Engineer: The target is a protostome multifunctional methyltransferase subunit TRM112-like protein, possibly one domain of it: MKLLTHNFLSSRFLKNVTTGYPLKLTIEEKNVVEAEIDVNFLKNVMVKIDYAVLYEAAKSVGEDENLPSPNAIVDIDSLNEQQLKQLHRVLVCLDVVIGSLECPETGRIFPIRDGIPNLLVNEDEVS

The starting nanobody, numbered sequentially, is: DVQLVESGGGLVQPGGSLRLSCAASESISNYNEMAWYRQGPGEQRELVAVILIFDSTIYADSVKGRFTISRDNAKNMVYLLMSNLRPEDTAVYYCNRLSRKPWGQGTQVTVSS

Structure prediction before any mutation:
């Protein structure tokens, strides 16, 4: 699971859940698959994500070193090379292989195995 | 391992439309991030569109408003609907999981008058 995917995940499909966001991420295993940097794509990603949530997810997996601070607006064109590489790494390259996602409202836990979050639930759990 | 096969490319005039298809050899419901990439002549491969597990989408700025990524998990298919095509959209298009190897053969799209 990419941290980009985590940024878009919620447990709102569950009964009695209003926002279900962000899901609490716990990591057991990570992997990195290298990809070429696409600056224009990163700009479009930054417009669509909650960067504070991304930063905290990266921190929880030990990947916050050289990430731009979440306390200011991130301008891709003003990043140094290390910051740009780290942002690309956490958004596109880093894979959470084993871990869990937890609903912040109900505590419902969804396992991550082989990089795949299991979000399958019974019909009586959904609205 | 899942095999991903791109198809639906061809020669089209500027302003035309194409739908690219990505056929998977097995279920794609387990793939959280599916993507279309393209590589123009002498260029680096670039990310064009991403579709996530709940059908959230992200597009490159150059294709936003013209291209639509979608998937059909029941058919094990990922699609790229391309409209208002321009000469600069000429490339080999690849389907893959986000930031994964190996690459398939791709499908050639040529936009020419």
């Amino acid at each position: 699971m990419k941290l980009l995917t985590h940024n878009f995940l919620s447990s709102r499909f569950l009964k009695n859940v209003t926002t279900g966001y962000p899901l609490k991420l716990t990591i057991e295993e990570k992997n990195v698959v290298e990809a070429e940097i696409d600056v224009n794509f990163l700009k479009n990603v930054m417009v669509k994500i909650d960067y504070a949530v991304l930063y905290e997810a990266a921190k929880s997996v030990g990947e916050d070193e050289n990430l731009p601070s979440p306390n200011a607006i991130v301008d891709i064109d003003s990043l140094n090379e290390q910051q740009l590489k780290q942002l690309h790494r956490v958004l596109v390259c880093l894979d959470v292989v084993i871990g869990s996602l937890e609903c912040p409202e109900t505590g419902r836990i969804f396992p991550i195995r082989d990089g795949i979050p299991n979000l399958l639930v019974n019909e009586d759990e959904v609205s | 391992d899942v095999q991903l096969v791109e198809s639906g490319g061809g020669l089209v005039q500027p302003g035309g439309s194409l739908r690219l298809s990505c056929a998977a050899s097995e279920s794609i419901s387990n793939y959280n991030e599916m993507a279309w990439y393209r590589q123009g002549p002498g260029e680096q491969r670039e990310l064009v569109a991403v579709i996530l597990i709940f059908d959230s989408t992200i597009y490159a700025d150059s294709v936003k408003g013209r291209f639509t990524i979608s998937r059909d998990n029941a058919k094990n298919m990922v699609y790229l609907l391309m409209s208002n095509l321009r000469p600069e959209d000429t490339a080999v298009y690849y389907c893959n999981r986000l930031s994964r190897k190996p690459w398939g053969q791709g499908t050639q799209v040529t936009v020419s008058s």

How does it sit?

Analyst: Every structure and outcome here is computed, not measured. CDR2 lies against the target's helical residues Leu4, Phe8, Phe41 and Val45. CDR1 meets target Lys2, Thr5 and the loop from Gly115 to Pro117, while CDR3 reaches target Lys2, Val92 and Asp95.

Engineer: Take the binder with Thr57 to Trp and Ile58 to Met. Does binding drop?

Analyst: Yes, the predicted drop is large. Ile58 originally packs against target Leu4, Phe8, Phe41 and Val45, and Thr57's backbone hydrogen-bonds to target Lys48. The mutant has no reliable pose, so disruption of that patch is only an inference.

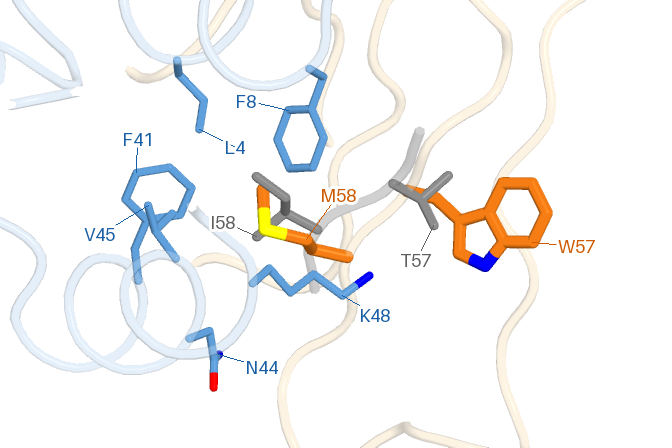
Ile58 to Met and Thr57 to Trp near target Phe8, Phe41 and Lys48, with old side chains gray, new ones orange and target residues blue. These views use one predicted model apiece and draw its polar contacts as dashes; the text counts only contacts that most of the models share.

Engineer: Would Asn30 to Ile, Val50 to Trp and Phe54 to Met tighten or loosen the grip?

Analyst: Loosen it, by prediction. The original residues touch target Ile116, Phe41 and the Leu9/Leu119 pair, respectively. Tryptophan may be too bulky beside Phe41, but the mutant's placement is uncertain.

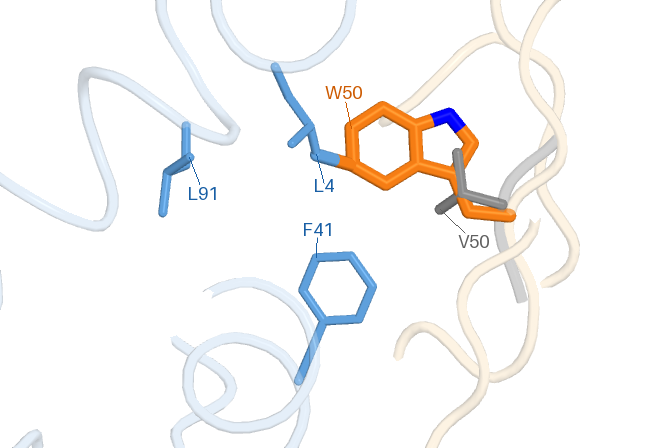
Val50 to Trp beside target Leu4, Phe41 and Leu91.

Engineer: Classify Asn30 to Asp, Phe54 to Leu and Leu98 to Ile: enhancing, neutral or detrimental?

Analyst: Strongly detrimental in the model, with no dependable pose. Both mutants lacking Phe54 fare worse, so target Leu9 and Leu119 may prefer an aromatic ring, though neither isolates that swap.

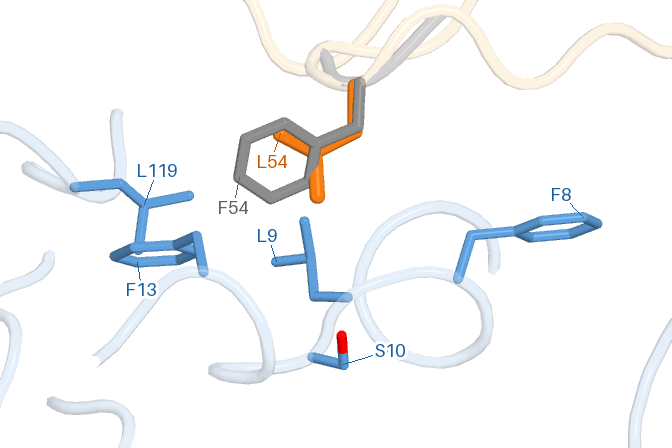
Phe54 to Leu, laid onto the earlier pose, near target Leu9, Phe13 and Leu119.

Engineer: Ser56 to Trp with Leu98 to Glu: good or bad idea?

Analyst: Bad idea; expected binding falls sharply, and no clear pose emerges. Ser56 touches target Phe8, where tryptophan may crowd. Leu98 rests on target Lys2 and Val92, and a carboxylate would suit that valine poorly.

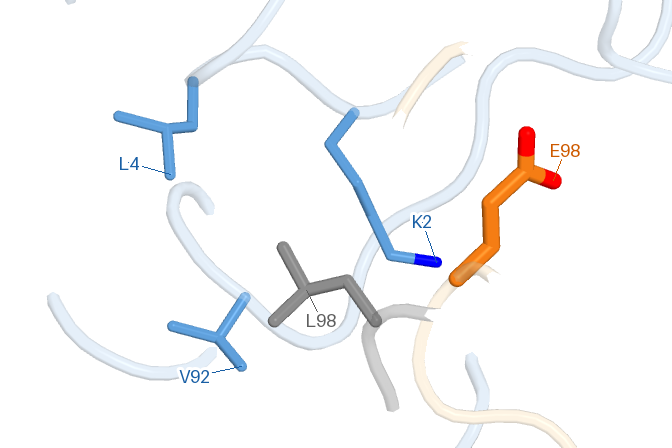
Leu98 to Glu, laid onto the earlier pose, near target Lys2, Leu4 and Val92.

Engineer: Judge Leu98 to Ala with Ser99 to Asp. Does binding drop?

Analyst: Yes, steeply, the prediction says. Both original residues touch target Val92, and Ser99 hydrogen-bonds to its backbone. Alanine offers less packing and aspartate normally cannot donate a hydrogen bond, but without a trustworthy pose these remain guesses.

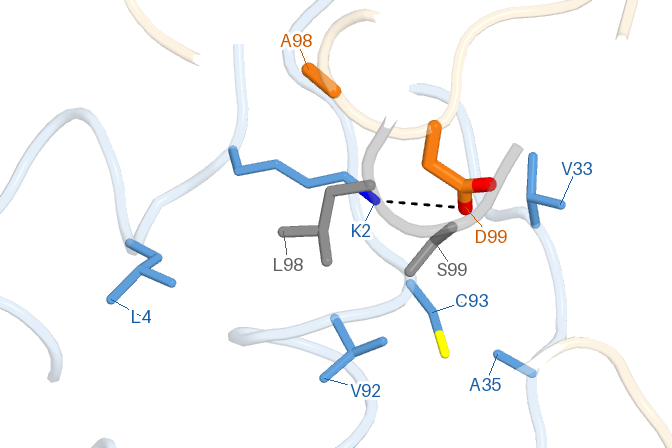
Ser99 to Asp and Leu98 to Ala near target Lys2, Val33 and Val92.

Engineer: Would Asn32 to Pro, Glu33 to Asn and Ser56 to Asp tighten or loosen it?

Analyst: The model expects it to loosen, and cannot place the mutant firmly. At stake are Asn32's hydrogen bond to target Gly115, Glu33's to target Lys2 and Thr5, and Ser56's contact with target Phe8. The swaps' effects cannot be separated.

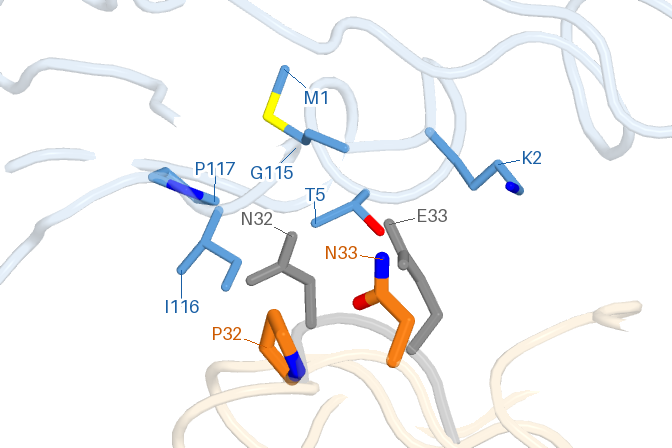
Glu33 to Asn and Asn32 to Pro, laid onto the earlier pose, near target Lys2, Thr5 and Pro117.

Engineer: How would you classify Ser56 to Asp with Ser99 to Asn?

Analyst: Enhancing, as predicted, so this replaces the start as the current lead. Asp56 keeps the contact with target Phe8. Position 99 trades target Val92 for a hydrogen bond to target Val33's backbone and packing on Ala35. The longer amide may reach that loop better, though the swaps share credit.

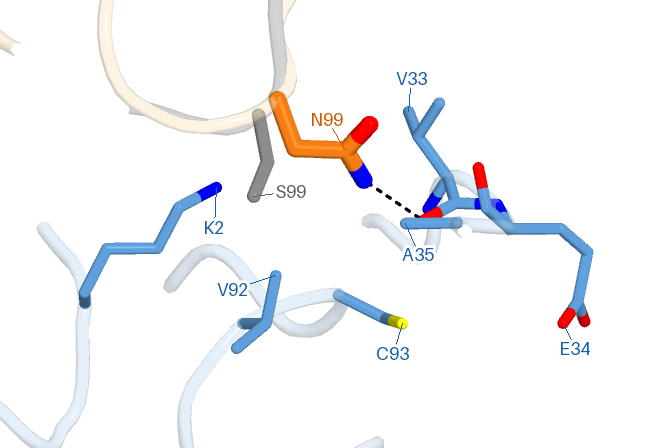
Ser99 to Asn among target Val33, Ala35 and Val92.

Engineer: On that lead, are Asn32 to Lys and Val50 to Phe a good idea?

Analyst: No, computed binding plunges, leaving no credible pose. Asn32 sits against target Thr5 and Pro117, perhaps an awkward place for a long, charged chain. Val50 touches target Phe41, and this is another loss involving an aromatic at 50, suggesting limited room.

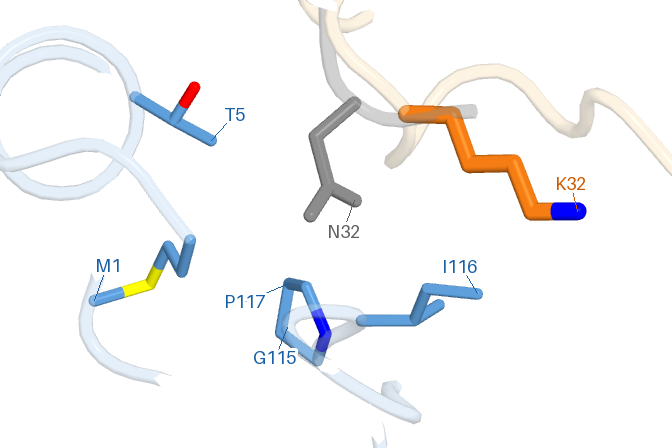
Asn32 to Lys near target Thr5, Gly115 and Pro117.

Engineer: Does binding drop with Tyr31 to Leu, Asn32 to Pro and Leu52 to Phe?

Analyst: No, it is predicted to climb, and all three carry forward. Leu31 packs on target Ile116, where tyrosine had no steady contact, while Asn30 leaves it. Pro32 gives up the hydrogen bond to target Gly115 but touches Met1, Thr5, Ile116 and Pro117. Phe52 adds target Thr5 to Leu4 and Phe8, and Phe54 gains target Phe13. Broader nonpolar packing probably helps.

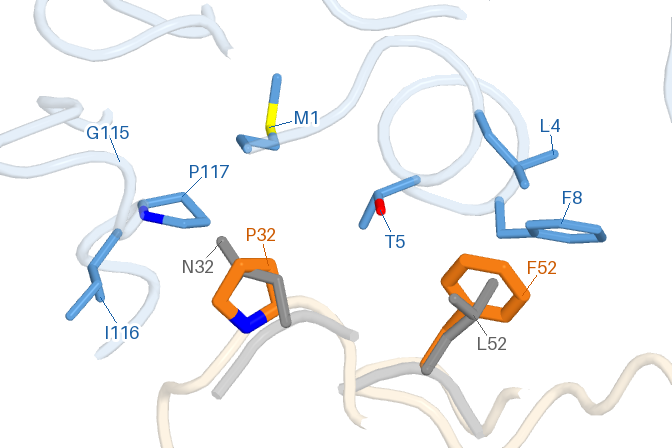
Asn32 to Pro and Leu52 to Phe near target Thr5, Phe8 and Pro117.

Engineer: Would Asp55 to Gly and Lys101 to Pro tighten or loosen the grip?

Analyst: Tighten it, in the model, making this the current lead. Pro101 packs on target Val33, which lysine only grazed, although Pro32 loses target Ile116. A compact ring plausibly suits that valine. Position 55 has no stable contact either way, so contacts cannot explain any part it plays.

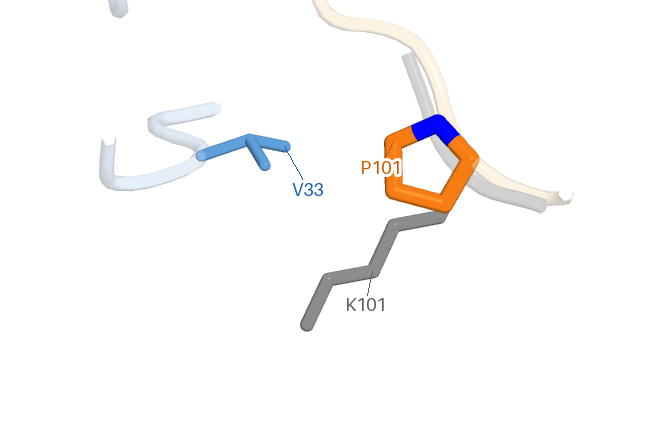
Lys101 to Pro beside target Val33.

Engineer: Classify Glu33 to Asn, Tyr59 to Phe and Arg97 to Tyr.

Analyst: Predicted to be severely detrimental. Positions 59 and 97 keep their contacts with target Asn44 and Ile116, respectively. Asn33 holds target Thr5 but loses Lys2, and packing on target Met1, Phe41 and Leu119 slips elsewhere. Those losses may outweigh Asn30's new contacts with target Asn118 and Leu119.

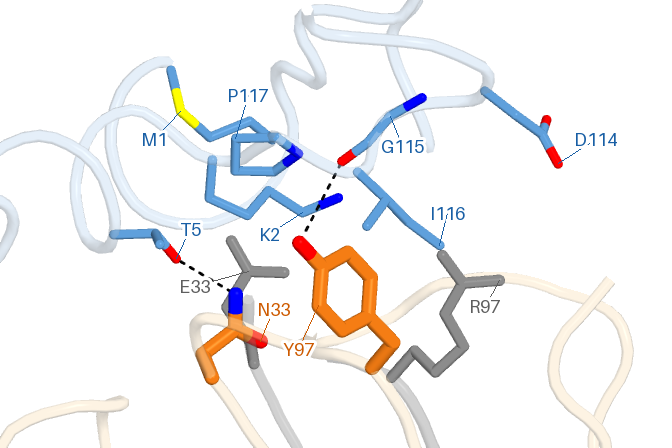
Glu33 to Asn and Arg97 to Tyr near target Lys2, Thr5 and Ile116.

Engineer: Asn30 to Leu, Pro32 to Val and Leu98 to Glu: good or bad?

Analyst: Bad; modelled binding drops. Leu30 and Val32 find new packing around target Leu119. However, Glu98 loses leucine's packing and backbone hydrogen bond with target Lys2, Glu33 also lets go of Lys2, and Leu31 leaves target Ile116. The gains apparently cannot compensate.

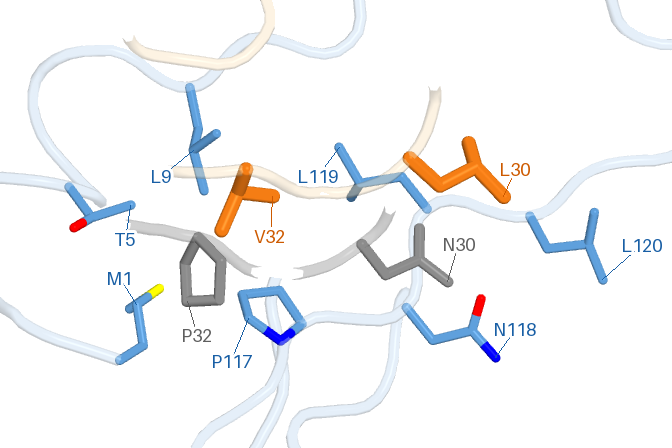
Pro32 to Val and Asn30 to Leu near target Thr5, Leu119 and Leu120.

Engineer: Judge Glu33 to Arg with Asp56 to Thr. Does binding drop?

Analyst: Yes, a large fall is predicted, with the pose unresolved. Arginine would put a long, positive side chain near target Lys2, where glutamate hydrogen-bonds. That may clash, though Thr56 also alters the residue touching target Phe8.

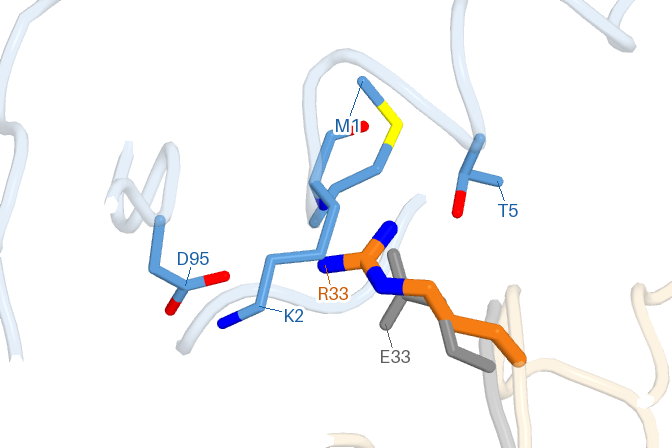
Glu33 to Arg, laid onto the earlier pose, near target Lys2, Thr5 and Asp95.

Engineer: Would Ile28 to Leu, Leu31 to Phe and Glu33 to Thr tighten or loosen it?

Analyst: Loosen it greatly, by computation. Position 28 stays off the interface, Phe31 only brushes target Ile116, and Thr33 keeps target Thr5 but loses Lys2. Phe54 also leaves target Leu9 and Leu119. Despite some gains elsewhere, the altered CDR1 seems to seat less well.

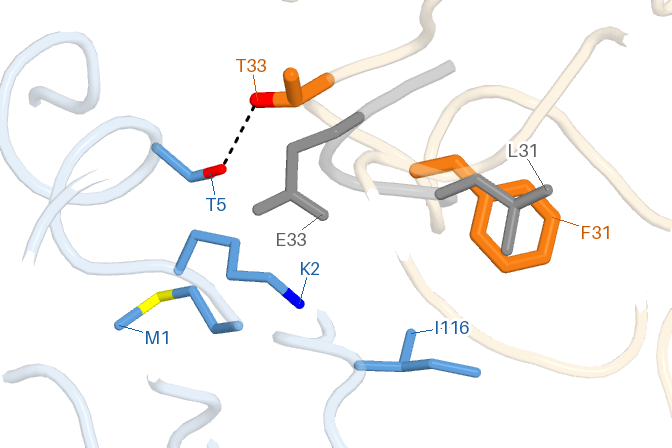
Glu33 to Thr and Leu31 to Phe near target Lys2, Thr5 and Ile116.

Engineer: Which class for Asn30 to Asp with Arg100 to Tyr?

Analyst: Heavily detrimental, the model says, and the binder adopts a different pose. Asp30 loses asparagine's faint contact with the target loop around Leu119. Tyr100 lies on target Phe13, whereas arginine formed a salt bridge with target Asp95. With everything shifted, neither swap can be singled out.

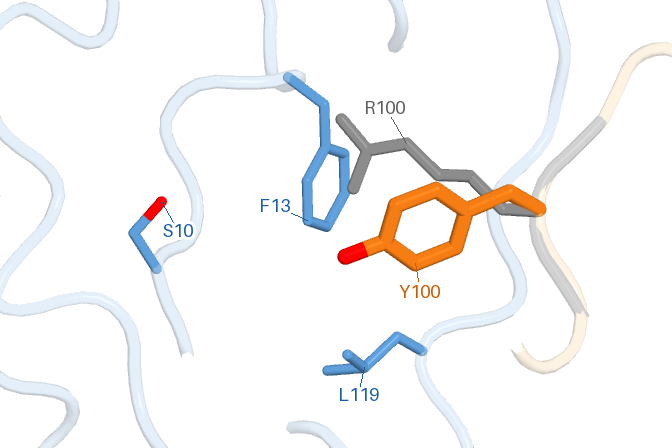
Arg100 to Tyr, with the old binder laid onto the new pose, near target Ser10, Phe13 and Leu119.

Engineer: Are Asp56 to Gln, Thr57 to Ser and Pro101 to Phe a good idea?

Analyst: No, expected binding declines. The three positions keep their respective contacts with target Phe8, Lys48 and Val33, so contacts do not explain it.

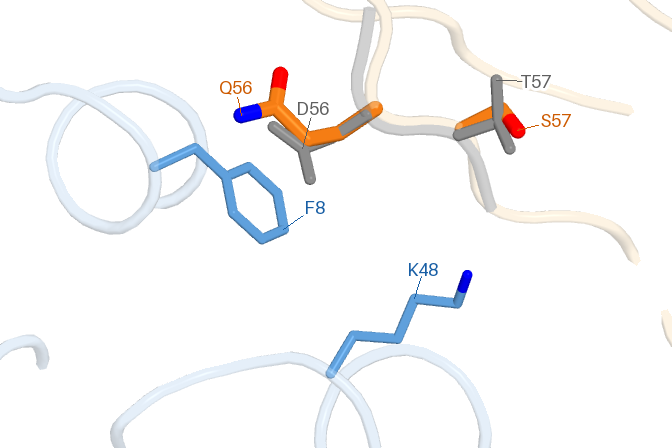
Asp56 to Gln and Thr57 to Ser near target Phe8 and Lys48.

Engineer: Does binding drop with Met34 to Val and Ile53 to Leu?

Analyst: No, it is predicted to hold about steady, so the current lead stays. Position 34 has no lasting contact either way. Leu53 packs on target Leu9, which isoleucine only skimmed, and Ile58 gains target Lys48. Losing Leu31's contact with target Ile116 and Lys64's hydrogen bond to target Asn44 may offset that.

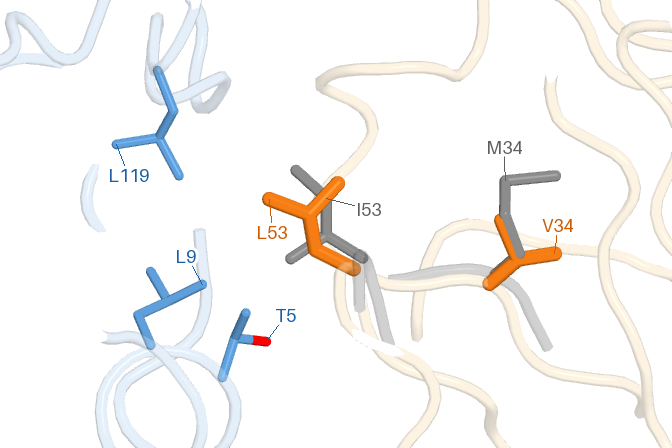
Ile53 to Leu and Met34 to Val near target Thr5, Leu9 and Leu119.

Engineer: Would Leu98 to Ile and Arg100 to Gly tighten or loosen the grip?

Analyst: Tighten it, as modelled, and both are kept. Ile98 holds target Lys2 and adds Val92, while Asn99 gains a hydrogen bond to that valine's backbone. Gly100 forfeits the salt bridge with target Asp95, and Glu33 loses target Lys2, so neither contact looks essential. Glycine may let CDR3 settle closer. Ile98 also appeared in an earlier losing mutant, so context probably matters.

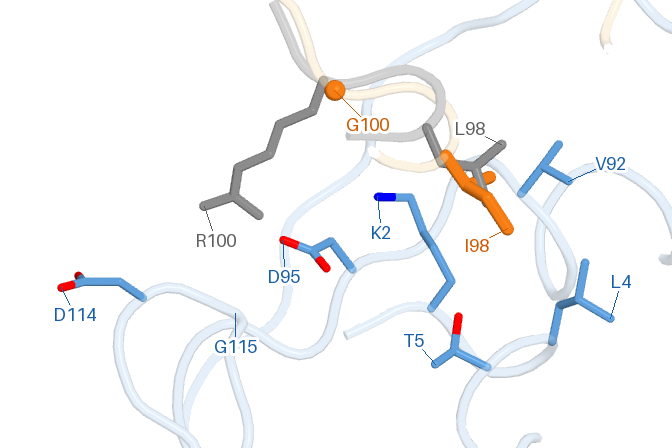
Leu98 to Ile and Arg100 to Gly near target Lys2, Val92 and Asp95.

Engineer: Which design is best overall?

Analyst: That last mutant, which has a confidently modelled interface and is predicted to bind far better than the start: DVQLVESGGGLVQPGGSLRLSCAASESISNLPEMAWYRQGPGEQRELVAVIFIFGDTIYADSVKGRFTISRDNAKNMVYLLMSNLRPEDTAVYYCNRINGPPWGQGTQVTVSS

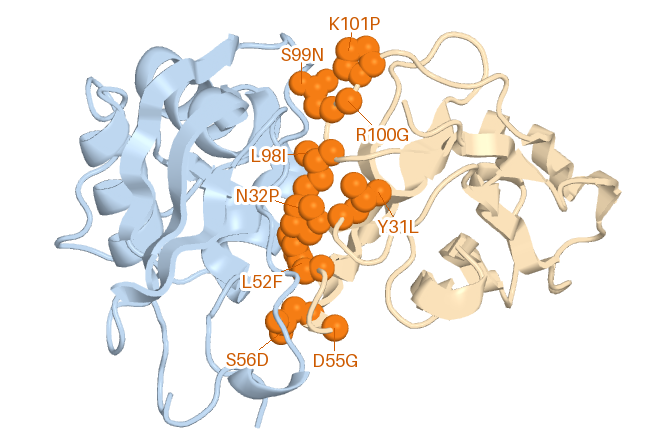
The final complex, with the target pale blue, the binder pale orange and side chains differing from the start as orange spheres.

Engineer: What does this target want from a binder?

Analyst: The predictions favor nonpolar cover for its helical face: binder Phe52 on target Leu4 and Phe8, Ile58 on Phe8, Phe41 and Val45, and Phe54 on Leu9, Phe13 and Leu119. In CDR1 they favor Leu31 against target Ile116, compact Pro32 against Pro117, and Glu33 hydrogen-bonding to Thr5. Every mutant replacing Glu33 fares worse, though always alongside other swaps.

In CDR3 they favor a branched hydrophobe at 98 against target Lys2 and Val92, an amide at 99 bonding to exposed target backbone, and Pro101 on target Val33. Gly55, Asp56 and Gly100 accompany predicted gains without a clear contact of their own to explain them.

They disfavor aromatics at binder position 50, tryptophan at 56 or 57, positive charge at 32 or 33, and alanine or glutamate at 98. Since all these swaps come in combinations, each preference is an inference.